# Mutating an antibody Fv against a C-type lysozyme inhibitor domain

The target is a C-type lysozyme inhibitor domain-containing protein from Pseudomonadota.

Target sequence: MKYWILGLSLMVMACSHSVDVKDQASYKCGDQIIRVTVLNDNSMIVRANGIDHVLTKVASPAGEKYEDAVSQVSFTKQDGEFYLGMQGRNYPLCLKIK

Starting heavy (HC) and light (LC) chains, each numbered sequentially: VH: EVQLEQSGAELMKPGASVKISCKATGYNIKDYLMEWIKQRPGHSLEWIGEIAPALGETYYNEKVKGKVTFTADASSNTAYMQLSSLTSEDSAVYYCARSYRGTQYWGQGTTLTVSS VL: DIELTQSPATLSVTPGDSVSLSCRASQSVGSSLHWYQQKSHESPRLLIKYAKELQSGIPSRFSGSGSGTDFTLSINSVETEDFGVYFCQQRKGKPRTFGGGTKLDIK

Predicted structure:
């Protein structure tokens, strides 16, 4: 019968959400405000001071770290917390806003 | 230098409420999470939860559901924890601590004794 | 909740001995395992973060190792100031949790 289709729909939605959905959020990291747009599992855009930086996932011993080594911008998700590095500075904890 | 100074020891009766303060110096509390930790005599440390003072966002350990409320006052650079409906199980030392990729800075602790 | 099991509960040693303290997690915490020392009537002091990162001001006789579920704090040549209780903490998940502690006593 067709009642199994509801379970499959939930699985399909979860798969579509993980692949196709662009996640965007703003963060306050001390006095620095940034906007983060997740493109896929391995890349994101961090907008800071009107400039977009394309960050790619790099090896990290803990959590998930993304960086653009050329512009020296990094964004780390670790232990349910978010961290910003810019131009060699480690910013205060990033707090999601909006 | 970063310091967290907590309010003094409290002796309370069952059913009462108490508010413990944690004053930060050397940094702005809006820039970090503040954690709260409980330690009963002869027991390990129990993480109670955290507050993000900049946003007023809180996370509570399920074990303290309905018992604990966190607040913060940016103008006095002070975080607070209120415990309600006190029982003898609430007798402990309570710590505030600043969180940033680990817990390096701890308050001196506030001893709460709940006795009939 | 991620449960941390510390062993032994008590370790009696003579100054100069080298010791290892164990912490085992009920599930993988990656490297998000941190070690604290607590002396009588004091706040905990962070010794090591992320399994292996020795904190500023902590003597080099302290070291940490492990990843995933099994972790070790090592103290080479214990000194009299090292006696106290040692706690591990995981920060991989919420709630953050602590082990039951290992008491390091003078023999």
């Amino acid at each position: 019968m067709k009642y199994w289709i509801l379970g499959l729909s939930l699985m399909v939605m979860a798969c579509s959400h993980s692949v196709d959905v662009k996640d965007q959020a703003s963060y306050k990291c001390g006095d620095q405000i940034i906007r983060v747009t997740v493109l896929n599992d391995n890349s994101m855009i961090v907008r800071a001071n009107g400039i977009d930086h394309v960050l790619t996932k790099v090896a990290s011993p803990a959590g998930e770290k993304y960086e653009d080594a050329v512009s020296q911008v990094s964004f780390t998700k670790q232990d349910g917390e978010f961290y910003l590095g810019m131009q060699g500075r480690n910013y205060p904890l990033c707090l999601k806003i909006k | 230098e970063v310091q967290l100074e907590q309010s003094g020891a409290e002796l309370m009766k069952p059913g009462a409420s108490v508010k413990i303060s944690c004053k930060a110096t050397g940094y702005n509390i809006k820039d970090y999470l503040m954690e709260w930790i409980k330690q009963r005599p002869g027991h390990s440390l129990e993480w109670i939860g955290e507050i993000a003072p900049a946003l007023g966002e809180t996370y509570y350990n399920e074990k303290v559901k309905g018992k604990v409320t966190f607040t913060a006052d940016a103008s006095s650079n002070t975080a607070y924890m209120q415990l309600s409906s006190l029982t003898s199980e609430d007798s402990a030392v309570y710590y505030c601590a600043r969180s940033y990729r680990g817990t390096q800075y701890w308050g001196q602790g506030t001893t709460l004794t709940v006795s009939s | 909740d991620i449960e941390l099991t510390q062993s032994p509960a008590t370790l009696s040693v003579t100054p100069g001995d080298s010791v290892s303290l164990s912490c085992r997690a009920s599930q993988s915490v990656g490297s998000s395992l941190h070690w604290y020392q607590q002396k009588s009537h004091e706040s905990p002091r962070l010794l090591i973060k992320y399994a292996k990162e020795l904190q500023s001001g902590i003597p080099s006789r302290f070291s940490g190792s492990g990843s995933g579920t099994d972790f070790t704090l090592s103290i080479n040549s214990v000194e009299t100031e090292d006696f106290g209780v040692y706690f591990c903490q995981q920060r991989k998940g919420k709630p953050r949790t602590f082990g039951g502690g290992t008491k390091l006593d003078i023999k």

All structures and outcomes here are computed, so each verdict rests on how a predicted interface scores and not on an experiment.

## 1. HC Asp31 and Arg101

HC Asp31 rests against target Pro92 and shares a backbone hydrogen bond with target Leu93. HC Arg101 lies against target Tyr83 and bonds to it through its own backbone. What happens on mutating aspartate 31 to tyrosine and arginine 101 to methionine?

The pair is predicted to be severely damaging, and the starting sequence remains the working design. The mutant cannot be placed reliably on the target, and neither mutation can be blamed alone.

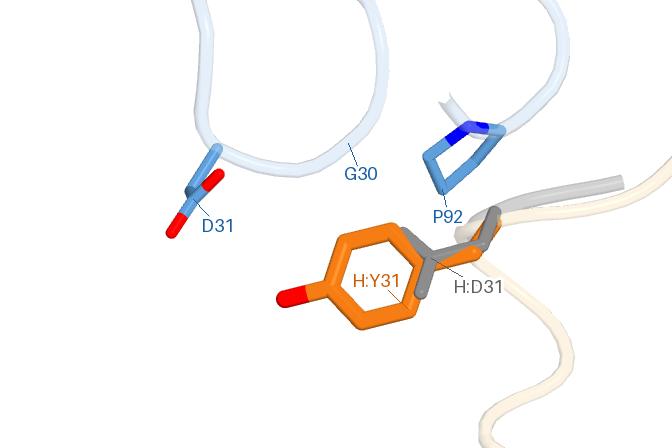
HC aspartate 31 to tyrosine is overlaid on the earlier pose, with the old side chain gray, the new one orange, and target Gly30, Asp31 and Pro92 blue. The close-ups each come from a single predicted structure, whose polar contacts are dashed; the text goes by what most predictions agree on, which may be fewer bonds.

## 2. HC Arg101

Given that HC Arg101 meets the aromatic target Tyr83, how does mutating arginine 101 to phenylalanine fare?

It is predicted to impair binding and is dropped. Its binding geometry is uncertain, but a ring appears to be no substitute for arginine's reach, charge or hydrogen-bonding groups.

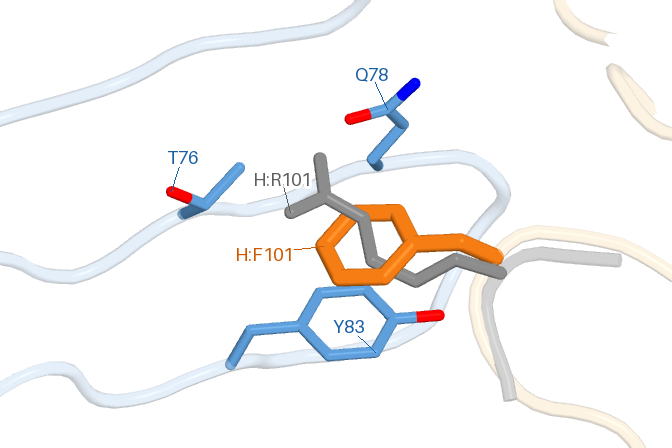
HC arginine 101 to phenylalanine appears with target Thr76, Gln78 and Tyr83.

## 3. LC Lys92

LC Lys92 only grazes target Asp79. What follows from mutating lysine 92 to threonine?

The mutation is predicted to be tolerated, with no clear gain, so the working design stays. Threonine grazes the same aspartate, suggesting that lysine's charge contributes little here.

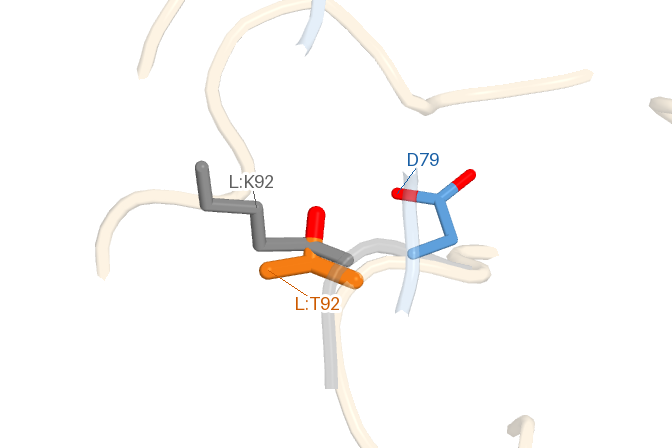
LC lysine 92 to threonine is shown beside target Asp79.

## 4. HC Ser99 and LC Arg91

Target Glu81 has a faint contact with HC Ser99 and a salt bridge with LC Arg91. What if serine 99 goes to threonine and arginine 91 to histidine?

This mutant is inferior by the score and is set aside. It yields no dependable structure. A shorter, mostly neutral histidine would probably forfeit the salt bridge, though the threonine may share the blame.

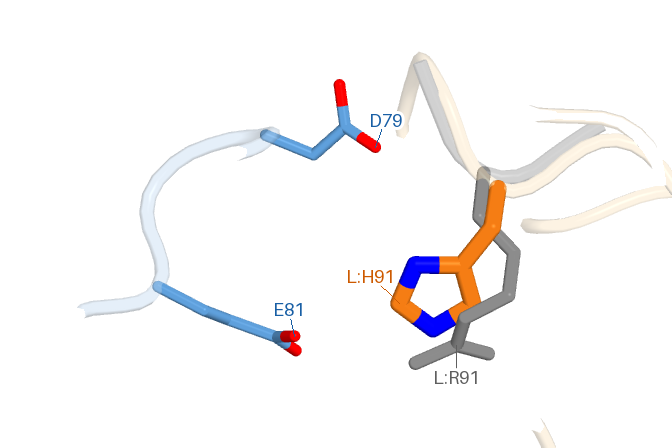
LC arginine 91 to histidine is drawn with target Asp79 and Glu81.

## 5. HC Lys30

HC Lys30, in the first heavy-chain binding loop, makes no consistent contact with the target. What does mutating lysine 30 to leucine do?

It is predicted to improve binding, and HC Leu30 enters the working design. The leucine brushes target Leu95, while HC Arg101 loses its backbone hydrogen bond to target Tyr83. These contacts hardly explain the gain; removing a positive charge in the vicinity of target Lys28 may help.

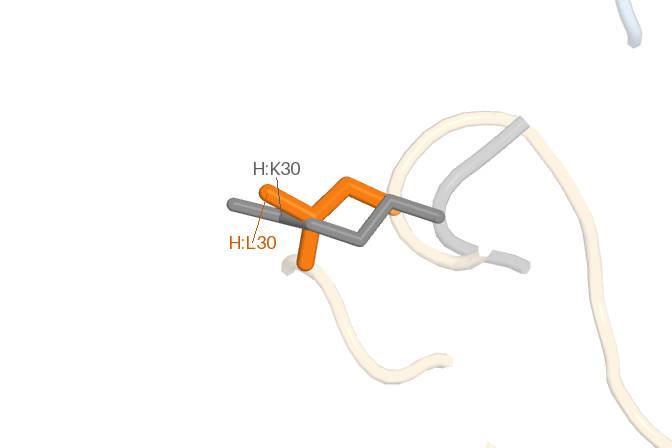
HC lysine 30 to leucine is shown with no target residue near enough to draw.

## 6. HC Leu30 and Tyr100

HC Leu30 skims target Leu95. HC Tyr100, in the third loop, nestles against target Tyr83, Pro92 and Leu93 and hydrogen bonds to the backbone of target Tyr91. How do leucine 30 to aspartate and tyrosine 100 to phenylalanine fare together?

They come out about level by the score and are not adopted. HC Asp30 lightly touches target Lys28 and Leu95. HC Phe100 keeps target Tyr83 and Leu93 but loses the Pro92 contact and the hydrogen bond, while HC Ser99 gains a hydrogen bond to target Glu81. Both mutations could be neutral, or their effects could cancel.

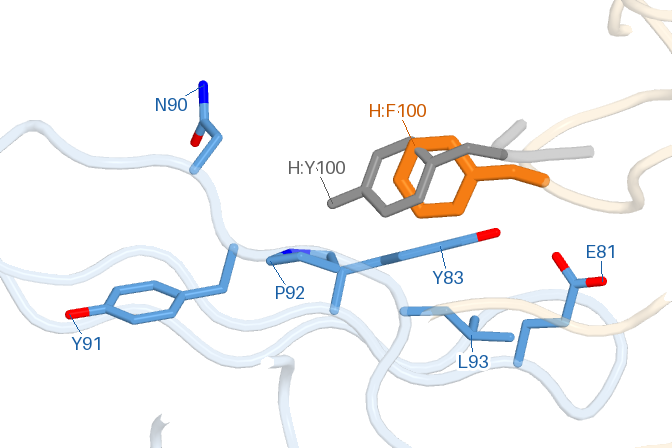
HC tyrosine 100 to phenylalanine in the double mutant is shown among target Glu81, Tyr83 and Asn90 through Leu93.

## 7. HC Tyr100

With HC Leu30 left in place and HC Tyr100 starting from those same contacts, what does tyrosine 100 to phenylalanine do alone?

It is predicted to destabilize the complex, so tyrosine stays. Again the bond to target Tyr91 and the contact with target Pro92 disappear, and HC Ser99 bonds to target Glu81. The tyrosine hydroxyl therefore seems valuable, and HC Asp30 probably offsets its loss in the previous mutant, perhaps by attracting target Lys28.

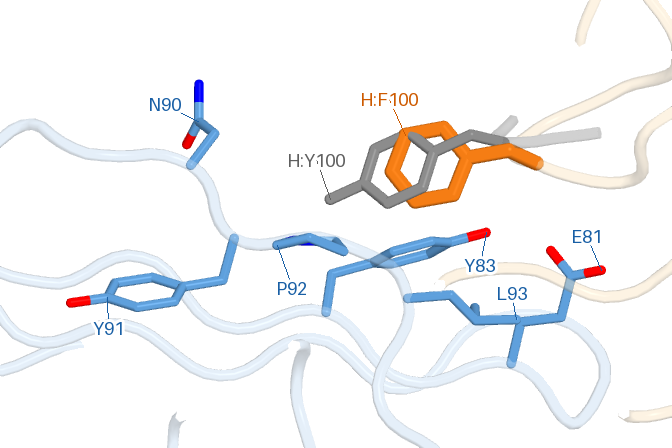
HC tyrosine 100 to phenylalanine alone is shown among target Glu81, Tyr83 and Asn90 through Leu93.

## 8. HC Leu55

HC Leu55, in the second loop, leans on target Ile97. What is the effect of leucine 55 to glutamate?

The mutant is far inferior by the score and is discarded. No trustworthy bound arrangement emerges. The likely cost is placing a carboxylate, which prefers water, against a hydrophobic part of the target's strand.

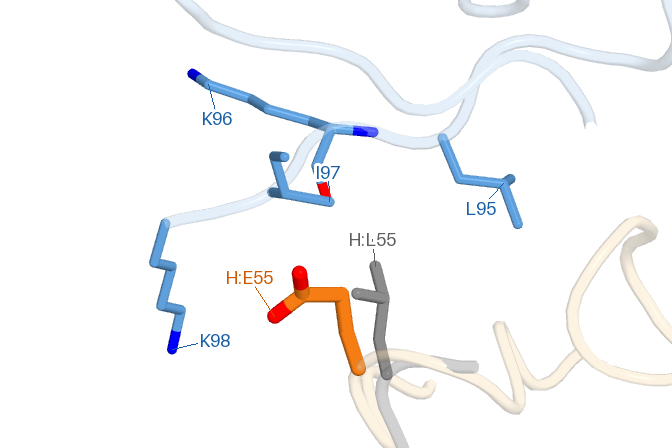
HC leucine 55 to glutamate appears beside target Leu95, Lys96, Ile97 and Lys98.

## 9. HC Arg101

In the working design, HC Arg101 still lies against target Tyr83. What comes of mutating arginine 101 to asparagine?

Binding is predicted to be greatly impaired, and arginine is retained. The new contacts cannot be read with confidence. Asparagine is polar but short and uncharged, so polarity alone seems insufficient here.

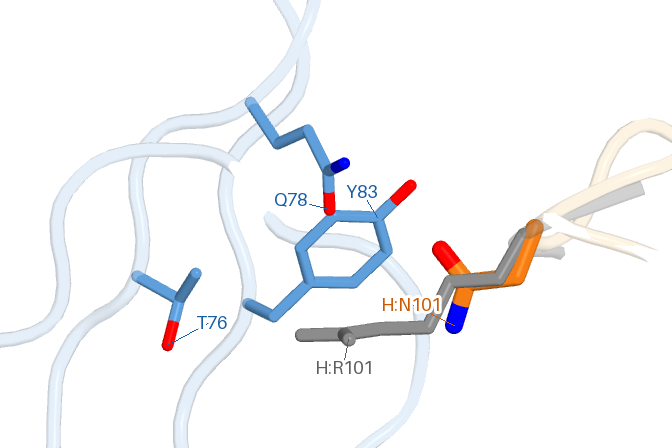
HC arginine 101 to asparagine is overlaid on the earlier pose with target Thr76, Gln78 and Tyr83.

## 10. HC Tyr32 and Arg101

HC Tyr32 sits against target Pro92, and HC Arg101 against target Tyr83. How does the complex respond to tyrosine 32 to isoleucine with arginine 101 to methionine?

The combination is predicted to destabilize it sharply and is rejected. The mutant's placement is unresolved, and the two effects cannot be separated. Still, every mutant lacking HC Arg101 has fared poorly, which fits a need for its long, charged side chain.

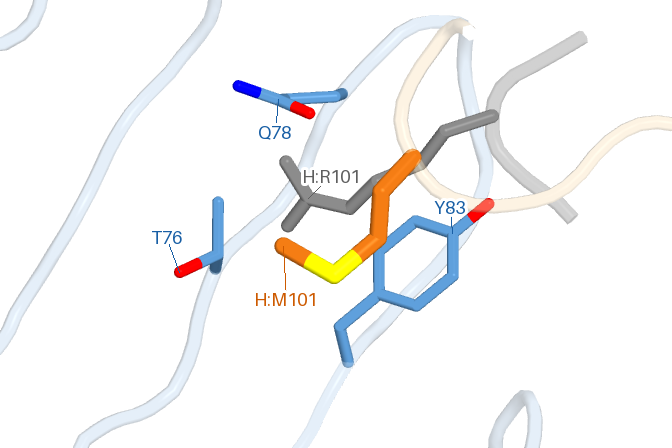
HC arginine 101 to methionine is drawn with target Thr76, Gln78 and Tyr83.

## 11. HC Asp31 and Tyr32

HC Asp31 and Tyr32 both touch target Pro92. What results from aspartate 31 to asparagine plus tyrosine 32 to leucine?

This pair is predicted to be highly damaging, leaving the working design unchanged. There is no reliable structure to inspect. Losing the charge, the aromatic ring or both may spoil the loop's fit around the proline.

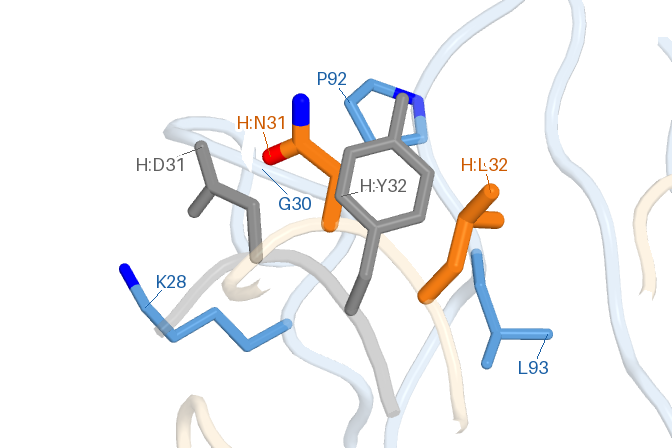
HC aspartate 31 to asparagine and tyrosine 32 to leucine appear with target Lys28, Gly30, Pro92 and Leu93.

## 12. HC Leu33

HC Leu33 makes hydrophobic contact with target Leu93 and Leu95. What happens with leucine 33 to lysine?

The mutation is predicted to be advantageous and joins the working design. HC Lys33 still touches target Leu93 and forms a salt bridge with target Glu81, which loses its bridge to LC Arg91. Lysine's hydrocarbon stem can stand in for part of a leucine, and its charged tip may ease the repulsion between target Glu81 and nearby HC Glu50.

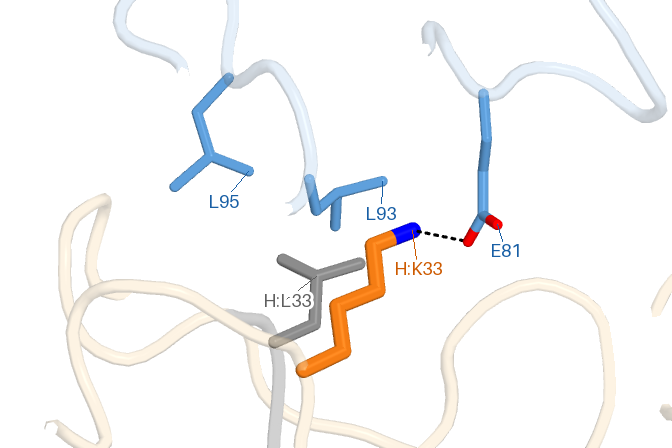
HC leucine 33 to lysine is shown with target Glu81, Leu93 and Leu95.

## 13. HC Ala54

HC Ala54, in the second loop, just reaches target Leu95. How does alanine 54 to leucine compare?

Superior by the score, this mutant becomes the working design. HC Leu54 settles against target Lys28 and Leu95, while HC Leu55 gives up its contact with that leucine. The larger side chain probably covers nonpolar surface that alanine leaves open.

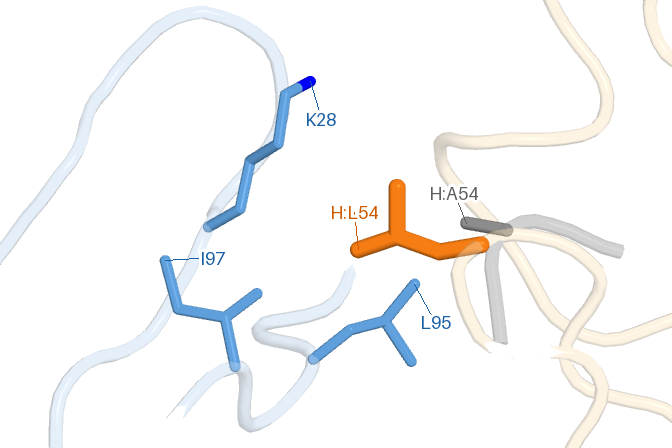
HC alanine 54 to leucine appears beside target Lys28, Leu95 and Ile97.

## 14. HC Tyr100

HC Tyr100 now contacts target Tyr83, Tyr91, Pro92 and Leu93, and keeps its hydrogen bond to the Tyr91 backbone. What does tyrosine 100 to aspartate bring?

It is predicted to impair binding severely and is not kept. Aspartate retains only a glancing contact with target Tyr83. Elsewhere, HC Leu55 meets target Lys98, LC Tyr50 meets target Ala62, and HC Arg101 regains its backbone bond to target Tyr83. These additions apparently cannot replace the ring and its hydroxyl.

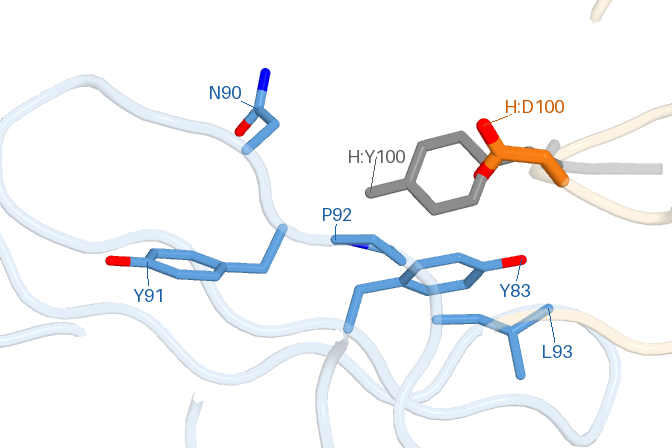
HC tyrosine 100 to aspartate is drawn among target Tyr83 and Asn90 through Leu93.

## 15. HC Leu30 and LC Lys92

HC Leu30 has only a marginal contact with target Leu95, as does LC Lys92 with target Asp79. What if leucine 30 goes to isoleucine and lysine 92 to proline?

Together they are predicted to stabilize the complex, and both are carried forward. HC Ile30 brushes target Lys28 and Leu95, while LC Pro92 and Arg91 both rest against target Asp79. Proline may hold the third light-chain loop in a suitable shape, but neither mutation is tested alone.

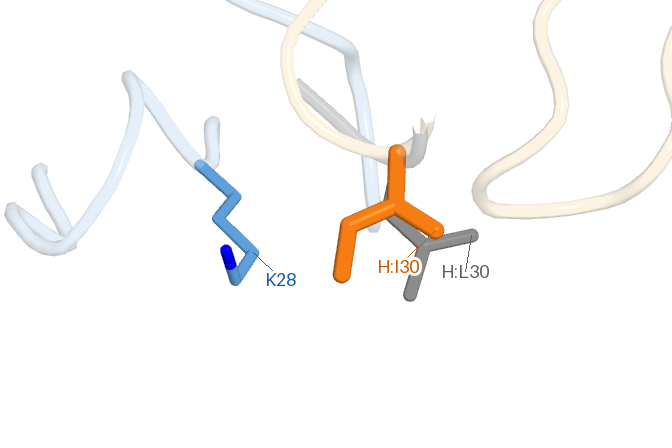
HC leucine 30 to isoleucine is shown near target Lys28.

## 16. LC Glu53

LC Glu53, in the second light-chain loop, has no persistent partner on the target. What is the effect of glutamate 53 to glutamine?

The change is predicted to be tolerated without benefit, and glutamate stays. Glutamine finds no partner either, so this charge seems to matter little.

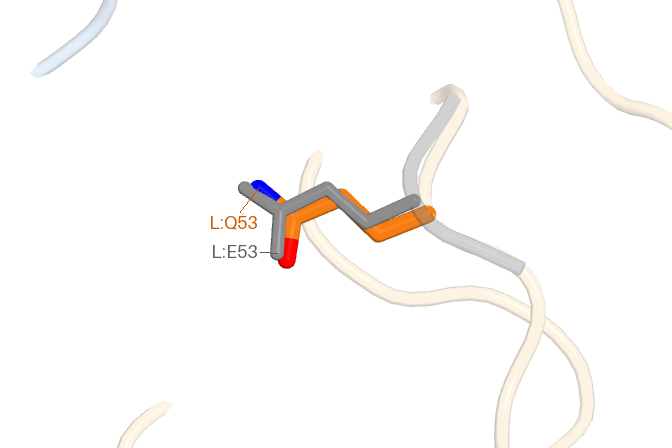
LC glutamate 53 to glutamine appears with no target residue close enough to include.

## 17. LC Arg91

LC Arg91 now lies against target Asp79. How does arginine 91 to tyrosine fare?

By the score it is inferior, so arginine remains. Tyrosine also touches target Asp79, but LC Pro92 loses its contact with that residue and LC Arg96 loses its hydrogen bond to the aspartate's backbone. The ring may unsettle the loop, and a positive charge probably suits this acidic patch better, as the earlier histidine mutant also hints.

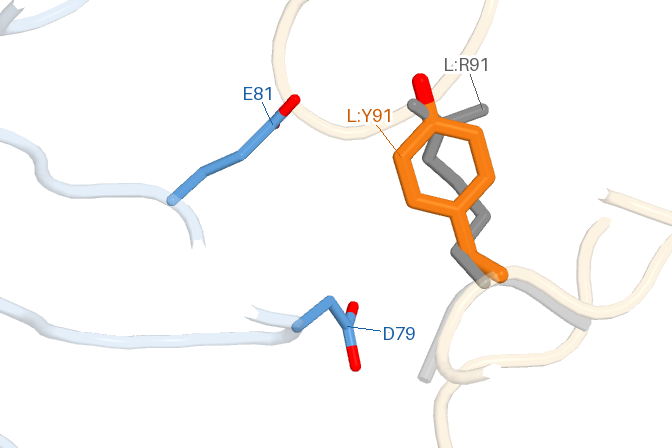
LC arginine 91 to tyrosine is drawn with target Asp79 and Glu81.

## 18. HC Tyr32

HC Tyr32 still rests against target Pro92. What follows from tyrosine 32 to methionine?

The mutation is predicted to be damaging and is left out. Methionine keeps the proline contact, and HC Arg101 gains hydrogen bonds to target Tyr83 and the Leu84 backbone, plus contact with target Asn90. However, HC Tyr100 loses target Leu93, and LC Pro92 loses target Asp79. The ring of HC Tyr32 may help position the wider interface, which would also fit the double mutants carrying isoleucine or leucine here.

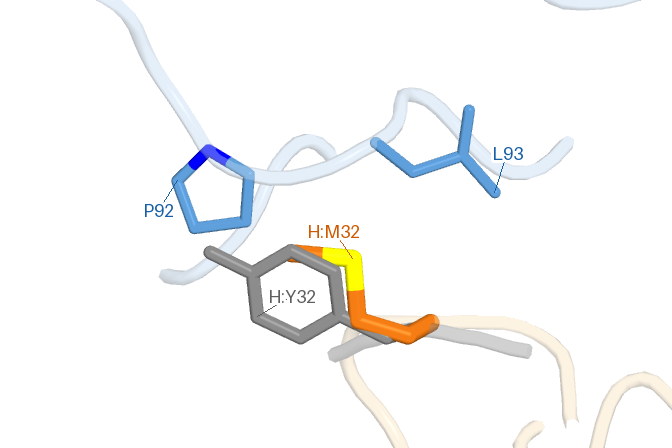
HC tyrosine 32 to methionine appears with target Pro92 and Leu93.

## The final design and what the target favors

The best design is mutant 15, which carries HC Ile30, Lys33 and Leu54 with LC Pro92. It is far superior to the start by the score, and its interface is predicted with confidence.

Final sequences: VH: EVQLEQSGAELMKPGASVKISCKATGYNIIDYKMEWIKQRPGHSLEWIGEIAPLLGETYYNEKVKGKVTFTADASSNTAYMQLSSLTSEDSAVYYCARSYRGTQYWGQGTTLTVSS VL: DIELTQSPATLSVTPGDSVSLSCRASQSVGSSLHWYQQKSHESPRLLIKYAKELQSGIPSRFSGSGSGTDFTLSINSVETEDFGVYFCQQRPGKPRTFGGGTKLDIK

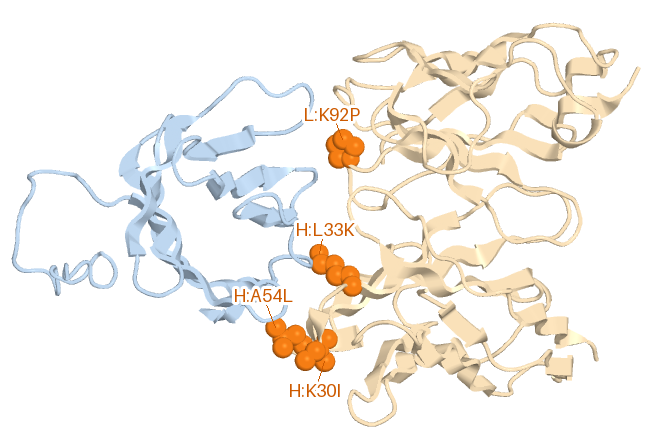
The whole final complex is shown with the target pale blue, the binder pale orange, and side chains that differ from the start as orange spheres.

Around target Tyr83 and the loop from Tyr91 to Leu93, the predictions favor tyrosine at HC 100, for both its ring and its hydroxyl, with tyrosine at HC 32 and arginine at HC 101. HC Asp31 touches target Pro92 and ends up bridging to target Lys28, although its own contribution is never isolated.

At target Asp79 and Glu81, they favor positive side chains. HC Lys33 and LC Arg96 form salt bridges with the glutamate, while LC Arg91 lies against the aspartate, joined by LC Pro92 and a hydrogen bond from LC Ser32. Near target Leu95 and Ile97, they favor leucines at HC 54 and 55. HC 30 is more permissive: leucine outscores lysine, and isoleucine and aspartate both look acceptable in combination with other mutations.

The predictions argue against an acid at HC 55 or 100, a nonaromatic residue at HC 32, phenylalanine at HC 100, and giving up the arginine at HC 101 or LC 91.